Student: The target is a bacterial glycosidase, with this sequence: MALFPRKINGLYAMISRQDNENIFLMYSEHLHFWYTKQLILKPTYPWEFVQLGNCGSPIETEAGWLVLSHGVGAMREYSIGAFLLDKDDPSKVIGRLEEPLLTPNENEREGYVPNVVYSCGGAIYGDELIIPYAMSDHASSFAKVNLNELLKKLTES

The starting minibinder has this sequence: SRERRRALVRQLLEVQRDLERGEISREVYEALVHQGVTQFAIQEAAEMGMPAPVDLEAIRRASGLPAGMTPGAFQQFVRNWERVILEEMRRQQ

This is the structural model for those sequences.
Amino acid sequence: MALFPRKINGLYAMISRQDNENIFLMYSEHLHFWYTKQLILKPTYPWEFVQLGNCGSPIETEAGWLVLSHGVGAMREYSIGAFLLDKDDPSKVIGRLEEPLLTPNENEREGYVPNVVYSCGGAIYGDELIIPYAMSDHASSFAKVNLNELLKKLTES
Amino acid sequence: SRERRRALVRQLLEVQRDLERGEISREVYEALVHQGVTQFAIQEAAEMGMPAPVDLEAIRRASGLPAGMTPGAFQQFVRNWERVILEEMRRQQ
């Protein structure tokens, strides 16, 4: 589960995989109980076909809540994607990358990185989204992604 | 930076009050602290000039030994910041 960093309309909220397949939005209602869930994403693209989840907490931006996702494809390759949720109503997905942001798949020329295994999420620093990721048990790196270009791609209709 | 640290501390003190009022569980409180500190630590690492952006040609040549932290070292960096942040929160009560 990943918690939003601040309350949404007076309630704590989280992103969760309640059915181990889909991504849900949940709110903390009545004394920290989590009774409601809203389906917001299903596995859709080949690179996330086997498994779809989120990497870390949603990141607030001027365009909405940026959520890093992880996907597992048919070759069990791990990729990092992104989707954008409406700032006032996070149940609304307002953008989603069809191609991964980071992928070990060489056919994905943009965003190609070798041996992506895991990421703990990301954070904004200046004009960039910084994404720590592991390449193996013994090596990690940081990816830098231009935030404005990412948000533009996410908001293209 | 000092401004980002102070903003995080203010945010986490509000979360701590919600824990004390019974609005969230200890598990949720601890998750919020860890998530907030992790994002802050990523920002601090970026400010310090931590590892360069992914460069596929450099990675091929170097056989996967880029300058930067091991996964264990990054986790220790996050834990060290968590200790500092929690101590600062305690002082401001």

Tutor: Every structure and binding outcome here is a computed prediction, and nothing is measured.

Student: The first edit is G68V, at a binder strand glycine with no lasting target contact. For binding, is this variant an improvement or a regression?

Tutor: A large predicted regression, so the starting design remains our reference, the best design so far. The variant cannot be placed reliably on the target, and the contacts don't explain why.

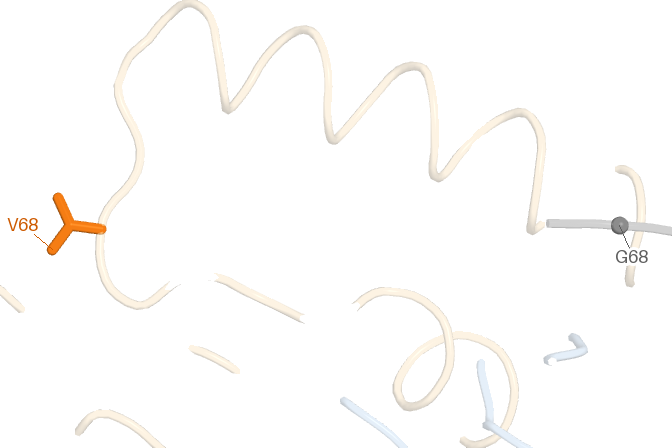
G68V is laid onto the earlier pose, old side chain gray and new orange, with no target residue (blue in these close-ups) near enough to draw. The close-ups each come from a single predicted structure, whose polar contacts are dashed; the discussion ignores those that don't recur across predictions.

Student: The binder's D18 forms a salt bridge with target K7 and both hydrogen-bonds to and rests against Y12. Its G22 grazes target L31 and H32. Where does D18L+G22L land relative to the reference?

Tutor: Far below it in the prediction, with no dependable binding mode. Leucine cannot make aspartate's polar bonds, which is a plausible cause, although replacing the loop glycine may also matter.

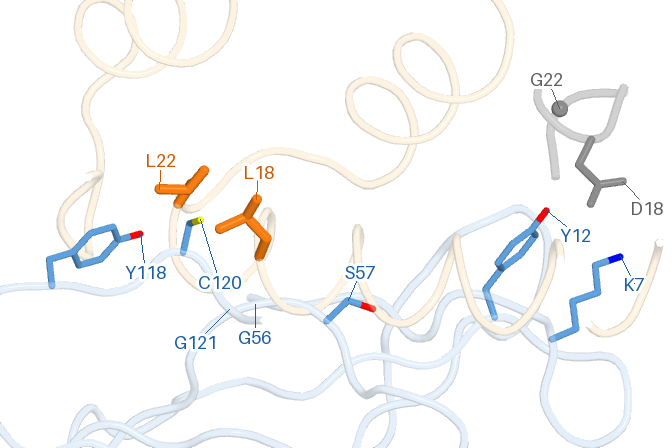
D18L+G22L is laid onto the earlier pose, near target residues including K7, Y12 and S57.

Student: Is G22P+P51K tolerated without loss of affinity? It changes that same glycine and a loop proline lying against target F142.

Tutor: No, predicted affinity drops sharply, and the binder's placement becomes uncertain. Proline may strain the loop at 22, or a charged lysine may suit the aromatic F142 poorly; the pair doesn't separate these.

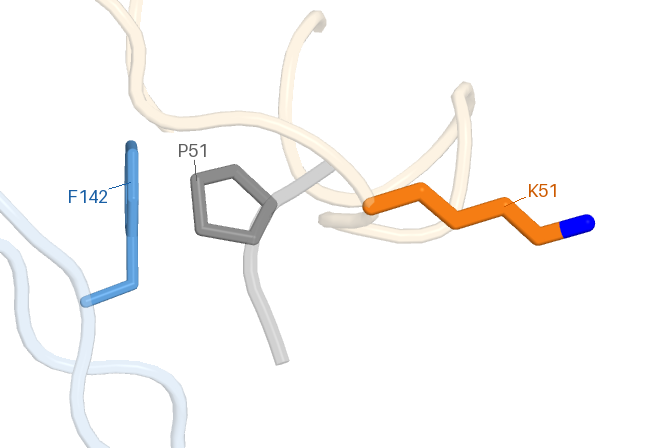
P51K is shown with target F142.

Student: On the binder's second helix, Q43 touches target A123 and hydrogen-bonds to the I124 backbone, while E47 leans on target Y125. Is Q43I+E47L an improvement or a regression?

Tutor: A large computed regression. I43 meets target A123, Y125 and I130, and L47 stays on Y125, but the hydrogen bond is gone. The binder shifts, gaining some contacts while losing others with target L3, P5 and Y12. Hydrophobic contact apparently cannot replace a directional bond that may position the helix, though either edit could contribute.

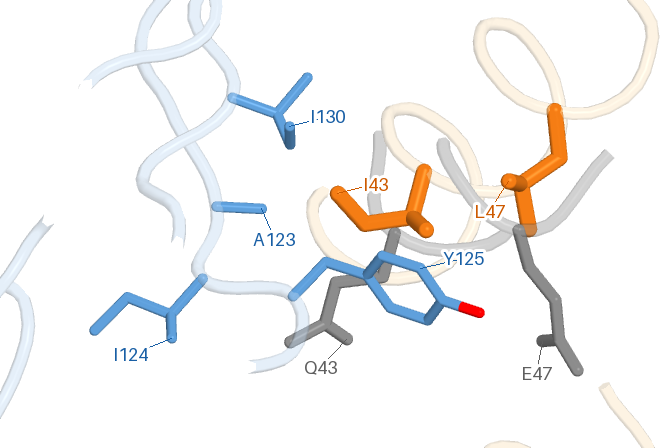
Q43I+E47L is shown with target A123, I124, Y125 and I130.

Student: The binder's loop residue V54 only brushes target S141, F142 and A143. Where does V54Y land?

Tutor: Below the reference in predicted binding. Tyrosine merely skims target F142 and K144, so it seems to add bulk without finding a pocket. Elsewhere, binder S25 and M50 gain contacts, which leaves the decline largely unexplained.

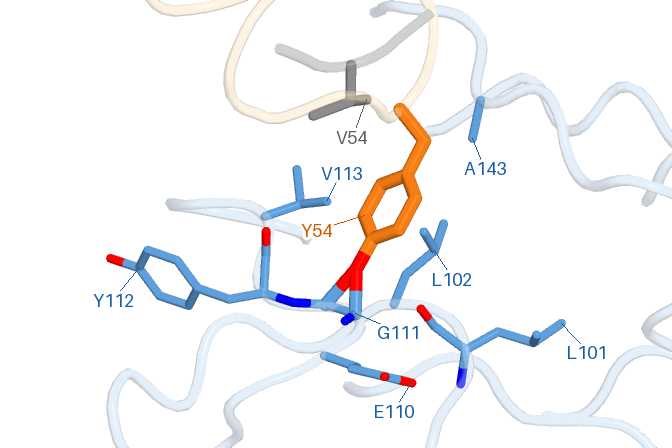
V54Y is shown with target residues including L101, L102, Y112 and A143.

Student: R4, on the binder's first helix, just reaches target Y125. Is R4W tolerated?

Tutor: No, expected affinity falls steeply, and no convincing complex emerges. A bulky aromatic may sit badly at this peripheral site, but so faint a contact offers little explanation.

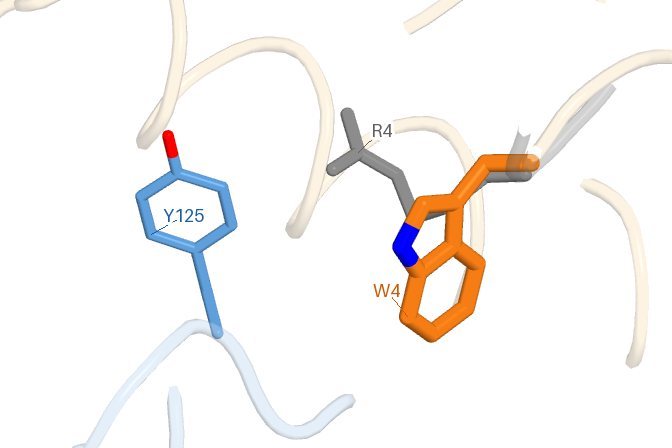
R4W is laid onto the earlier pose beside target Y125.

Student: P51A replaces the binder proline that rests on target F142. Improvement or regression?

Tutor: A predicted improvement, and this variant becomes the reference. The pose shifts, and A51 nestles against target I130, F142 and K144. Its neighbor A52 now makes backbone hydrogen bonds with F142 and K144. Binder S25 also gains target H32, while binder L32 leaves Y12. Removing the proline ring probably frees the loop to lie along the target strand.

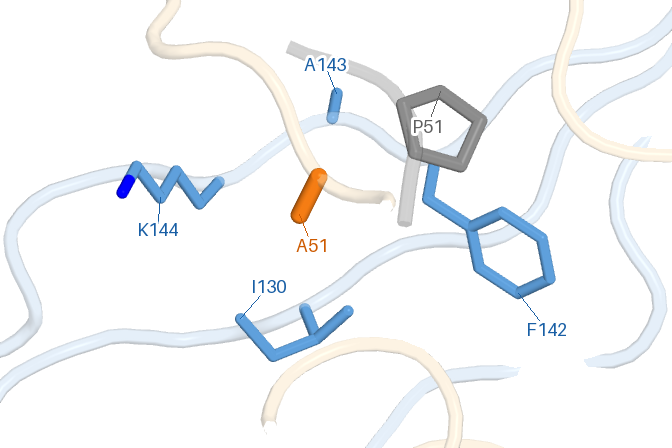
P51A is shown with target I130, F142, A143 and K144, the old binder laid onto the new pose.

Student: Where does E23R+A51L land? Binder E23 has a salt bridge to target K7 and a backbone bond to L31, and A51 has the contacts you just described.

Tutor: Below the reference, by prediction. R23 keeps the backbone bond but puts a positive charge beside K7. L51 holds I130 and F142 but loses K144, and binder A52 loses its bond to F142. Charge repulsion, crowding by leucine, or both could be responsible.

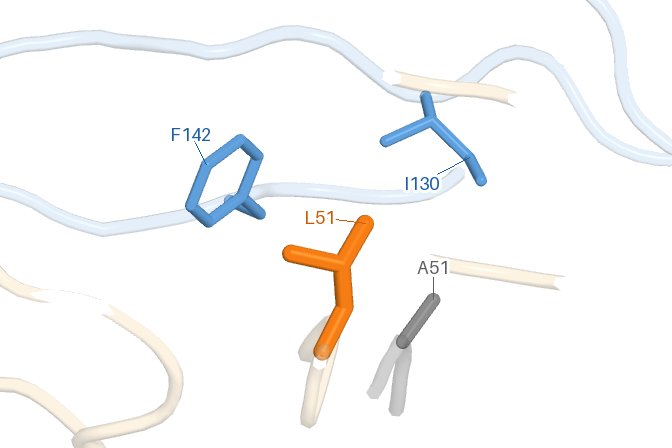
A51L is shown with target I130 and F142, the old binder laid onto the new pose.

Student: The binder's loop residue R60 lies against target E99 in a salt bridge and shares a backbone bond with T103. Is R60P tolerated?

Tutor: Yes, with modelled affinity about unchanged, so the reference stays. P60 keeps the T103 bond and touches target L101. The E99 salt bridge goes, as does the one from binder E23 to target K7, but new nonpolar contacts with target L31 and V145 may compensate.

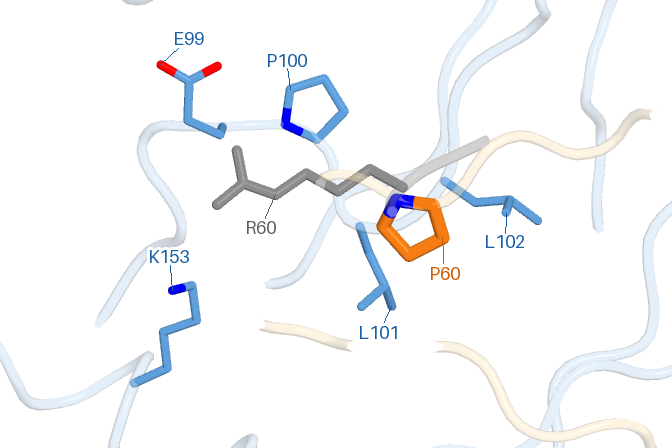
R60P is shown with target E99, P100, L101, L102 and K153.

Student: E23L+A46R changes that partner of target K7, plus a helix alanine tucked against target Y125 and I130. Does binding improve or regress?

Tutor: It is predicted to regress badly, with no trustworthy pose. Arginine may be too large and polar for the alanine's niche, and leucine cannot form the salt bridge. Neither edit can be blamed alone.

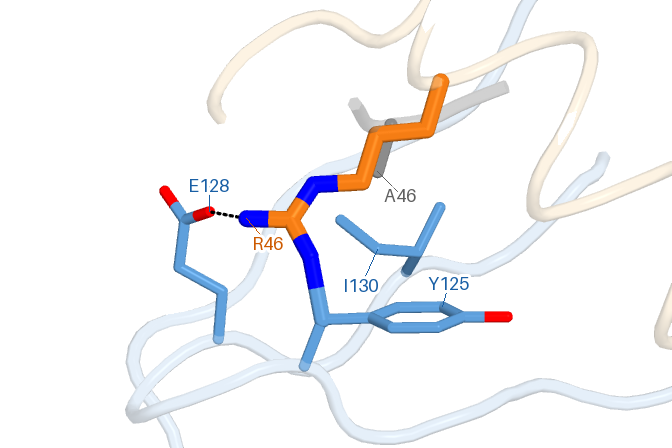
A46R is shown with target Y125, E128 and I130.

Student: In the binder's long loop, M50 touches target F142 and P53 touches K144. Where does M50I+P53Y land?

Tutor: Below the reference in the computation. Y53 still meets K144, but I50 has no consistent contact, and the loop loses interactions with target I130, Y133 and L150. The shorter, branched isoleucine may lack methionine's reach, though tyrosine could also disturb the loop.

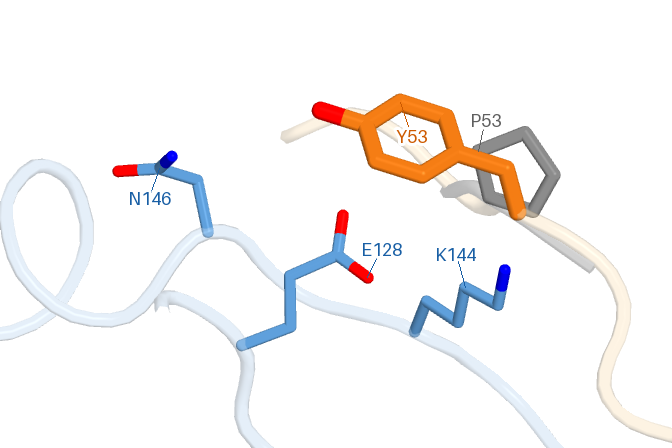
P53Y is shown with target E128, K144 and N146.

Student: Binder A52 makes those backbone bonds to target F142 and K144. Does affinity survive A52T?

Tutor: Yes, it is predicted to stay about level, and the edit isn't carried forward. Threonine keeps both bonds, presumably because they depend on the main chain and leave some freedom in the side chain.

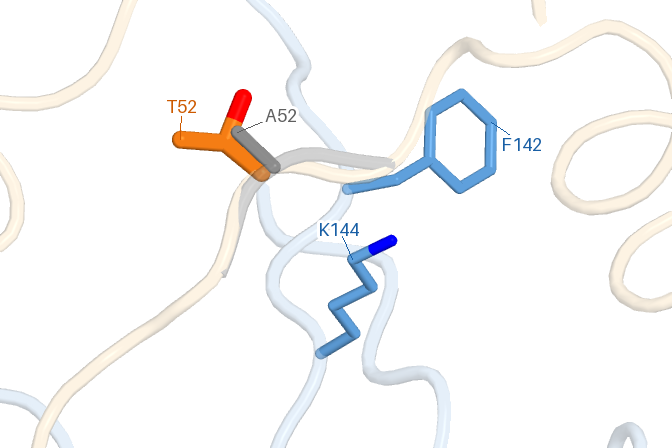
A52T is shown with target F142 and K144.

Student: In the reference, binder G68 has a backbone bond to target S140, and P71, on the third helix, rests on that serine. Is G68V+P71V an improvement or a regression?

Tutor: An improvement in predicted binding, so both edits join P51A in the reference. V68 keeps the S140 bond and adds contact with target F142. V71 sits against target H138 and forms a backbone bond with it, perhaps using the amide hydrogen that proline lacks. Binder I59 gains target L101, and bonds around T103 rearrange.

Neither edit earns the credit alone. G68V fares very poorly in the starting design, so its effect seems to depend on P51A, P71V or both.

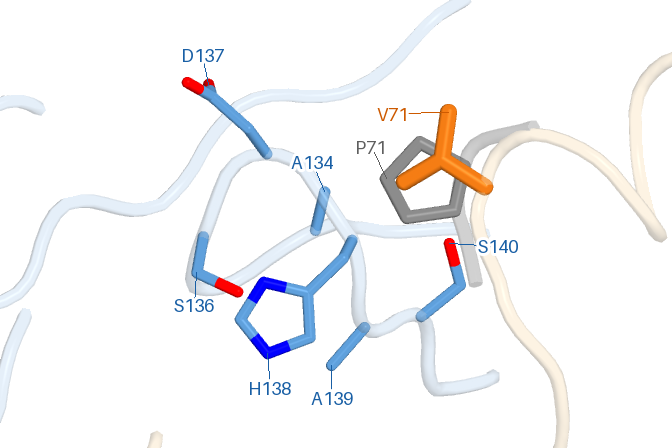
P71V is shown with target residues including H138, A139 and S140.

Student: V15, on the binder's first helix, makes glancing contact with target Y12. Where does V15E land?

Tutor: On par in the prediction, leaving the reference unchanged. E15 only grazes target P5 and Y12, so this position is probably peripheral enough to accept a charge.

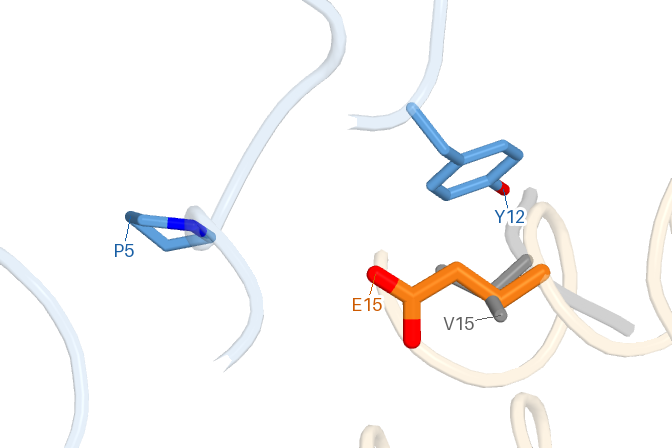
V15E is shown with target P5 and Y12.

Student: Binder A31, on the second helix, brushes target L3, and the backbone of loop residue P66 hydrogen-bonds to target S141. Is A31V+P66V tolerated?

Tutor: No, much of the predicted affinity is lost, and the variant has no reliable placement. Proline may hold the loop in shape, or valine may crowd the helix, but there are no new contacts to judge by.

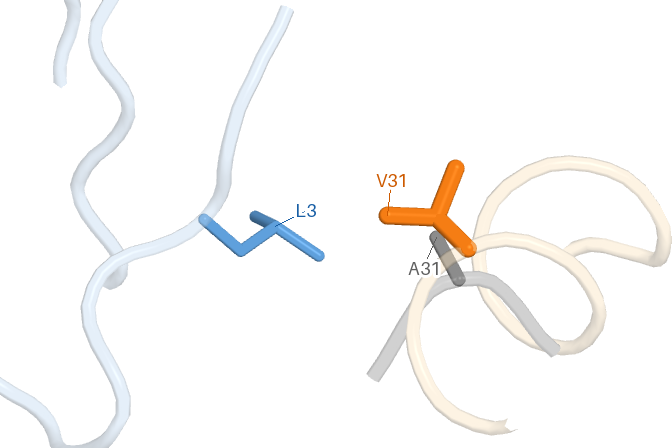
A31V is shown with target L3.

Student: The binder's loop residue I59 lies against target P100 and L101. Is I59V an improvement or a regression?

Tutor: Neither; it is predicted to perform on par, and I59 stays. The smaller valine only skims target P100 and T103, and binder S63 loses contacts with T103 and P104. That suggests close packing here is not essential.

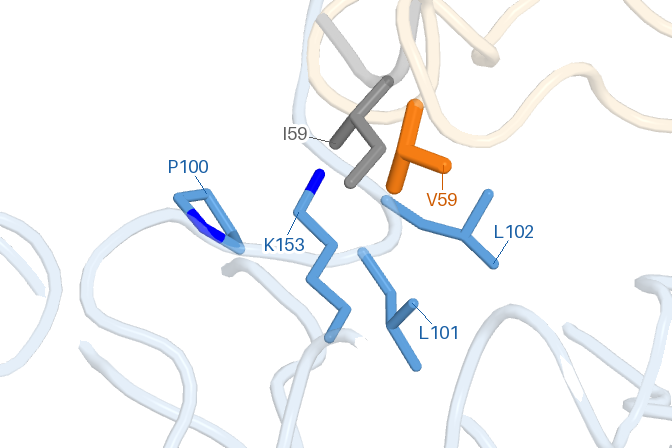
I59V is shown with target P100, L101, L102 and K153.

Student: Binder Q43 touches target A123 and bonds to the I124 backbone. Where does Q43M land?

Tutor: Far below the reference in modelled binding. Methionine keeps the A123 contact but loses the hydrogen bond. Elsewhere, contacts with target F142, L150 and T103 give way as others form. Since methionine is similar in size, and the earlier Q43I variant also lacks this bond, the glutamine amide is probably what matters.

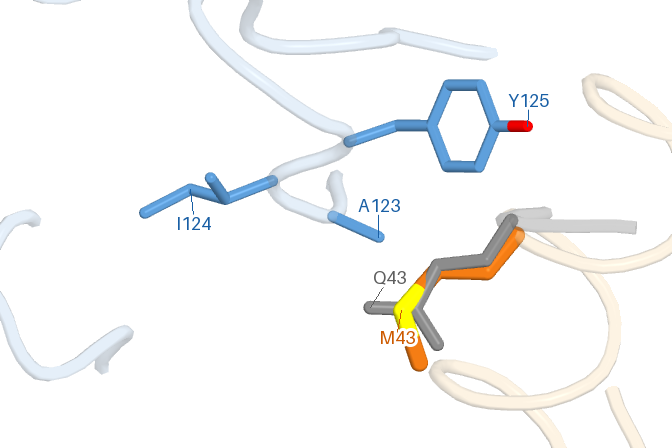
Q43M is shown with target A123, I124 and Y125.

Student: Is A31F+L65I tolerated? Binder A31 grazes target L3, while loop residue L65 sits against target Y133 and A143 and bonds through its backbone to S141.

Tutor: No, expected affinity falls a long way. F31 hardly reaches target M1 and A2, and I65 has no stable contact. The binder also loses V28 and Q35 interactions with target L3, and the E23 salt bridge. Phenylalanine may displace the helix, or isoleucine's branching may spoil the loop's fit.

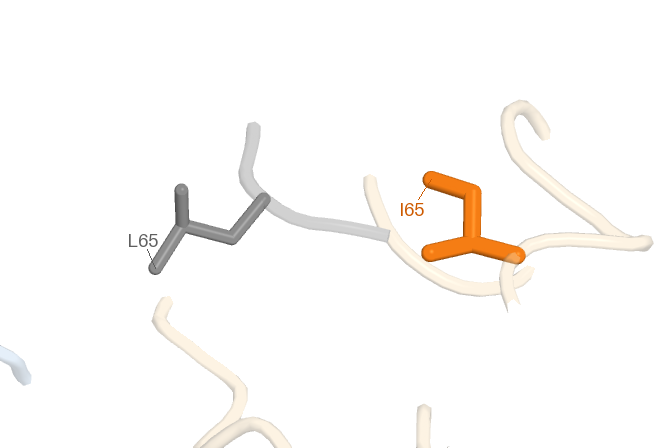
L65I is shown with the old binder laid onto the new pose and no target residue near enough to draw.

Student: Which design is best overall?

Tutor: The one carrying P51A+G68V+P71V. It is predicted to bind far better than the start, with a confidently modelled interface. Its sequence is: SRERRRALVRQLLEVQRDLERGEISREVYEALVHQGVTQFAIQEAAEMGMAAPVDLEAIRRASGLPAVMTVGAFQQFVRNWERVILEEMRRQQ

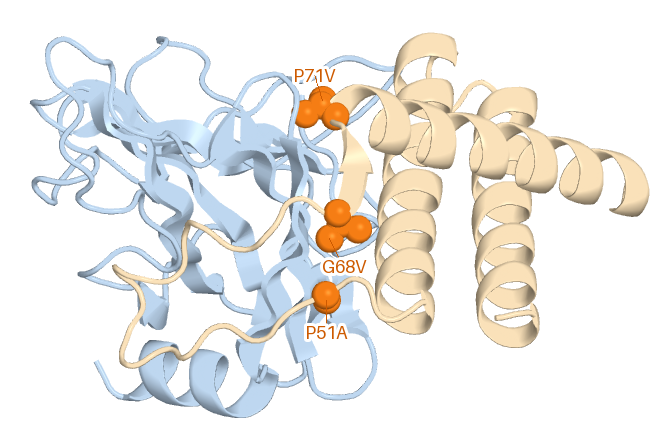
The final complex has the target in pale blue, the binder in pale orange and side chains that differ from the start as orange spheres.

Student: What does this target want from a binder?

Tutor: The predictions favor nonpolar side chains around target I130, P132 and F142, supplied by binder I42, A45, A46, M50, A51, V68, M69 and F74. They also favor backbone pairing: binder 52 and 54 along target F142 and K144, 68 and 69 with S140, and 71 with H138. That arrangement goes with a small alanine at 51 and valines together at 68 and 71.

Among polar contacts, the best supported is glutamine at 43, bonding to the target's I124 backbone. Aspartate at 18, facing target K7 and Y12, and leucine at 65, against Y133 and A143, also look worth keeping, though that evidence comes from paired edits. Positions 15, 52, 59 and 60 each accept the one substitution tried.

The predictions argue against hydrophobic replacements at 43, tryptophan at 4 and tyrosine at 54. Less certainly, they disfavor larger side chains at 31, 46 and 51, replacing the glycine at 22, and a positive charge beside target K7.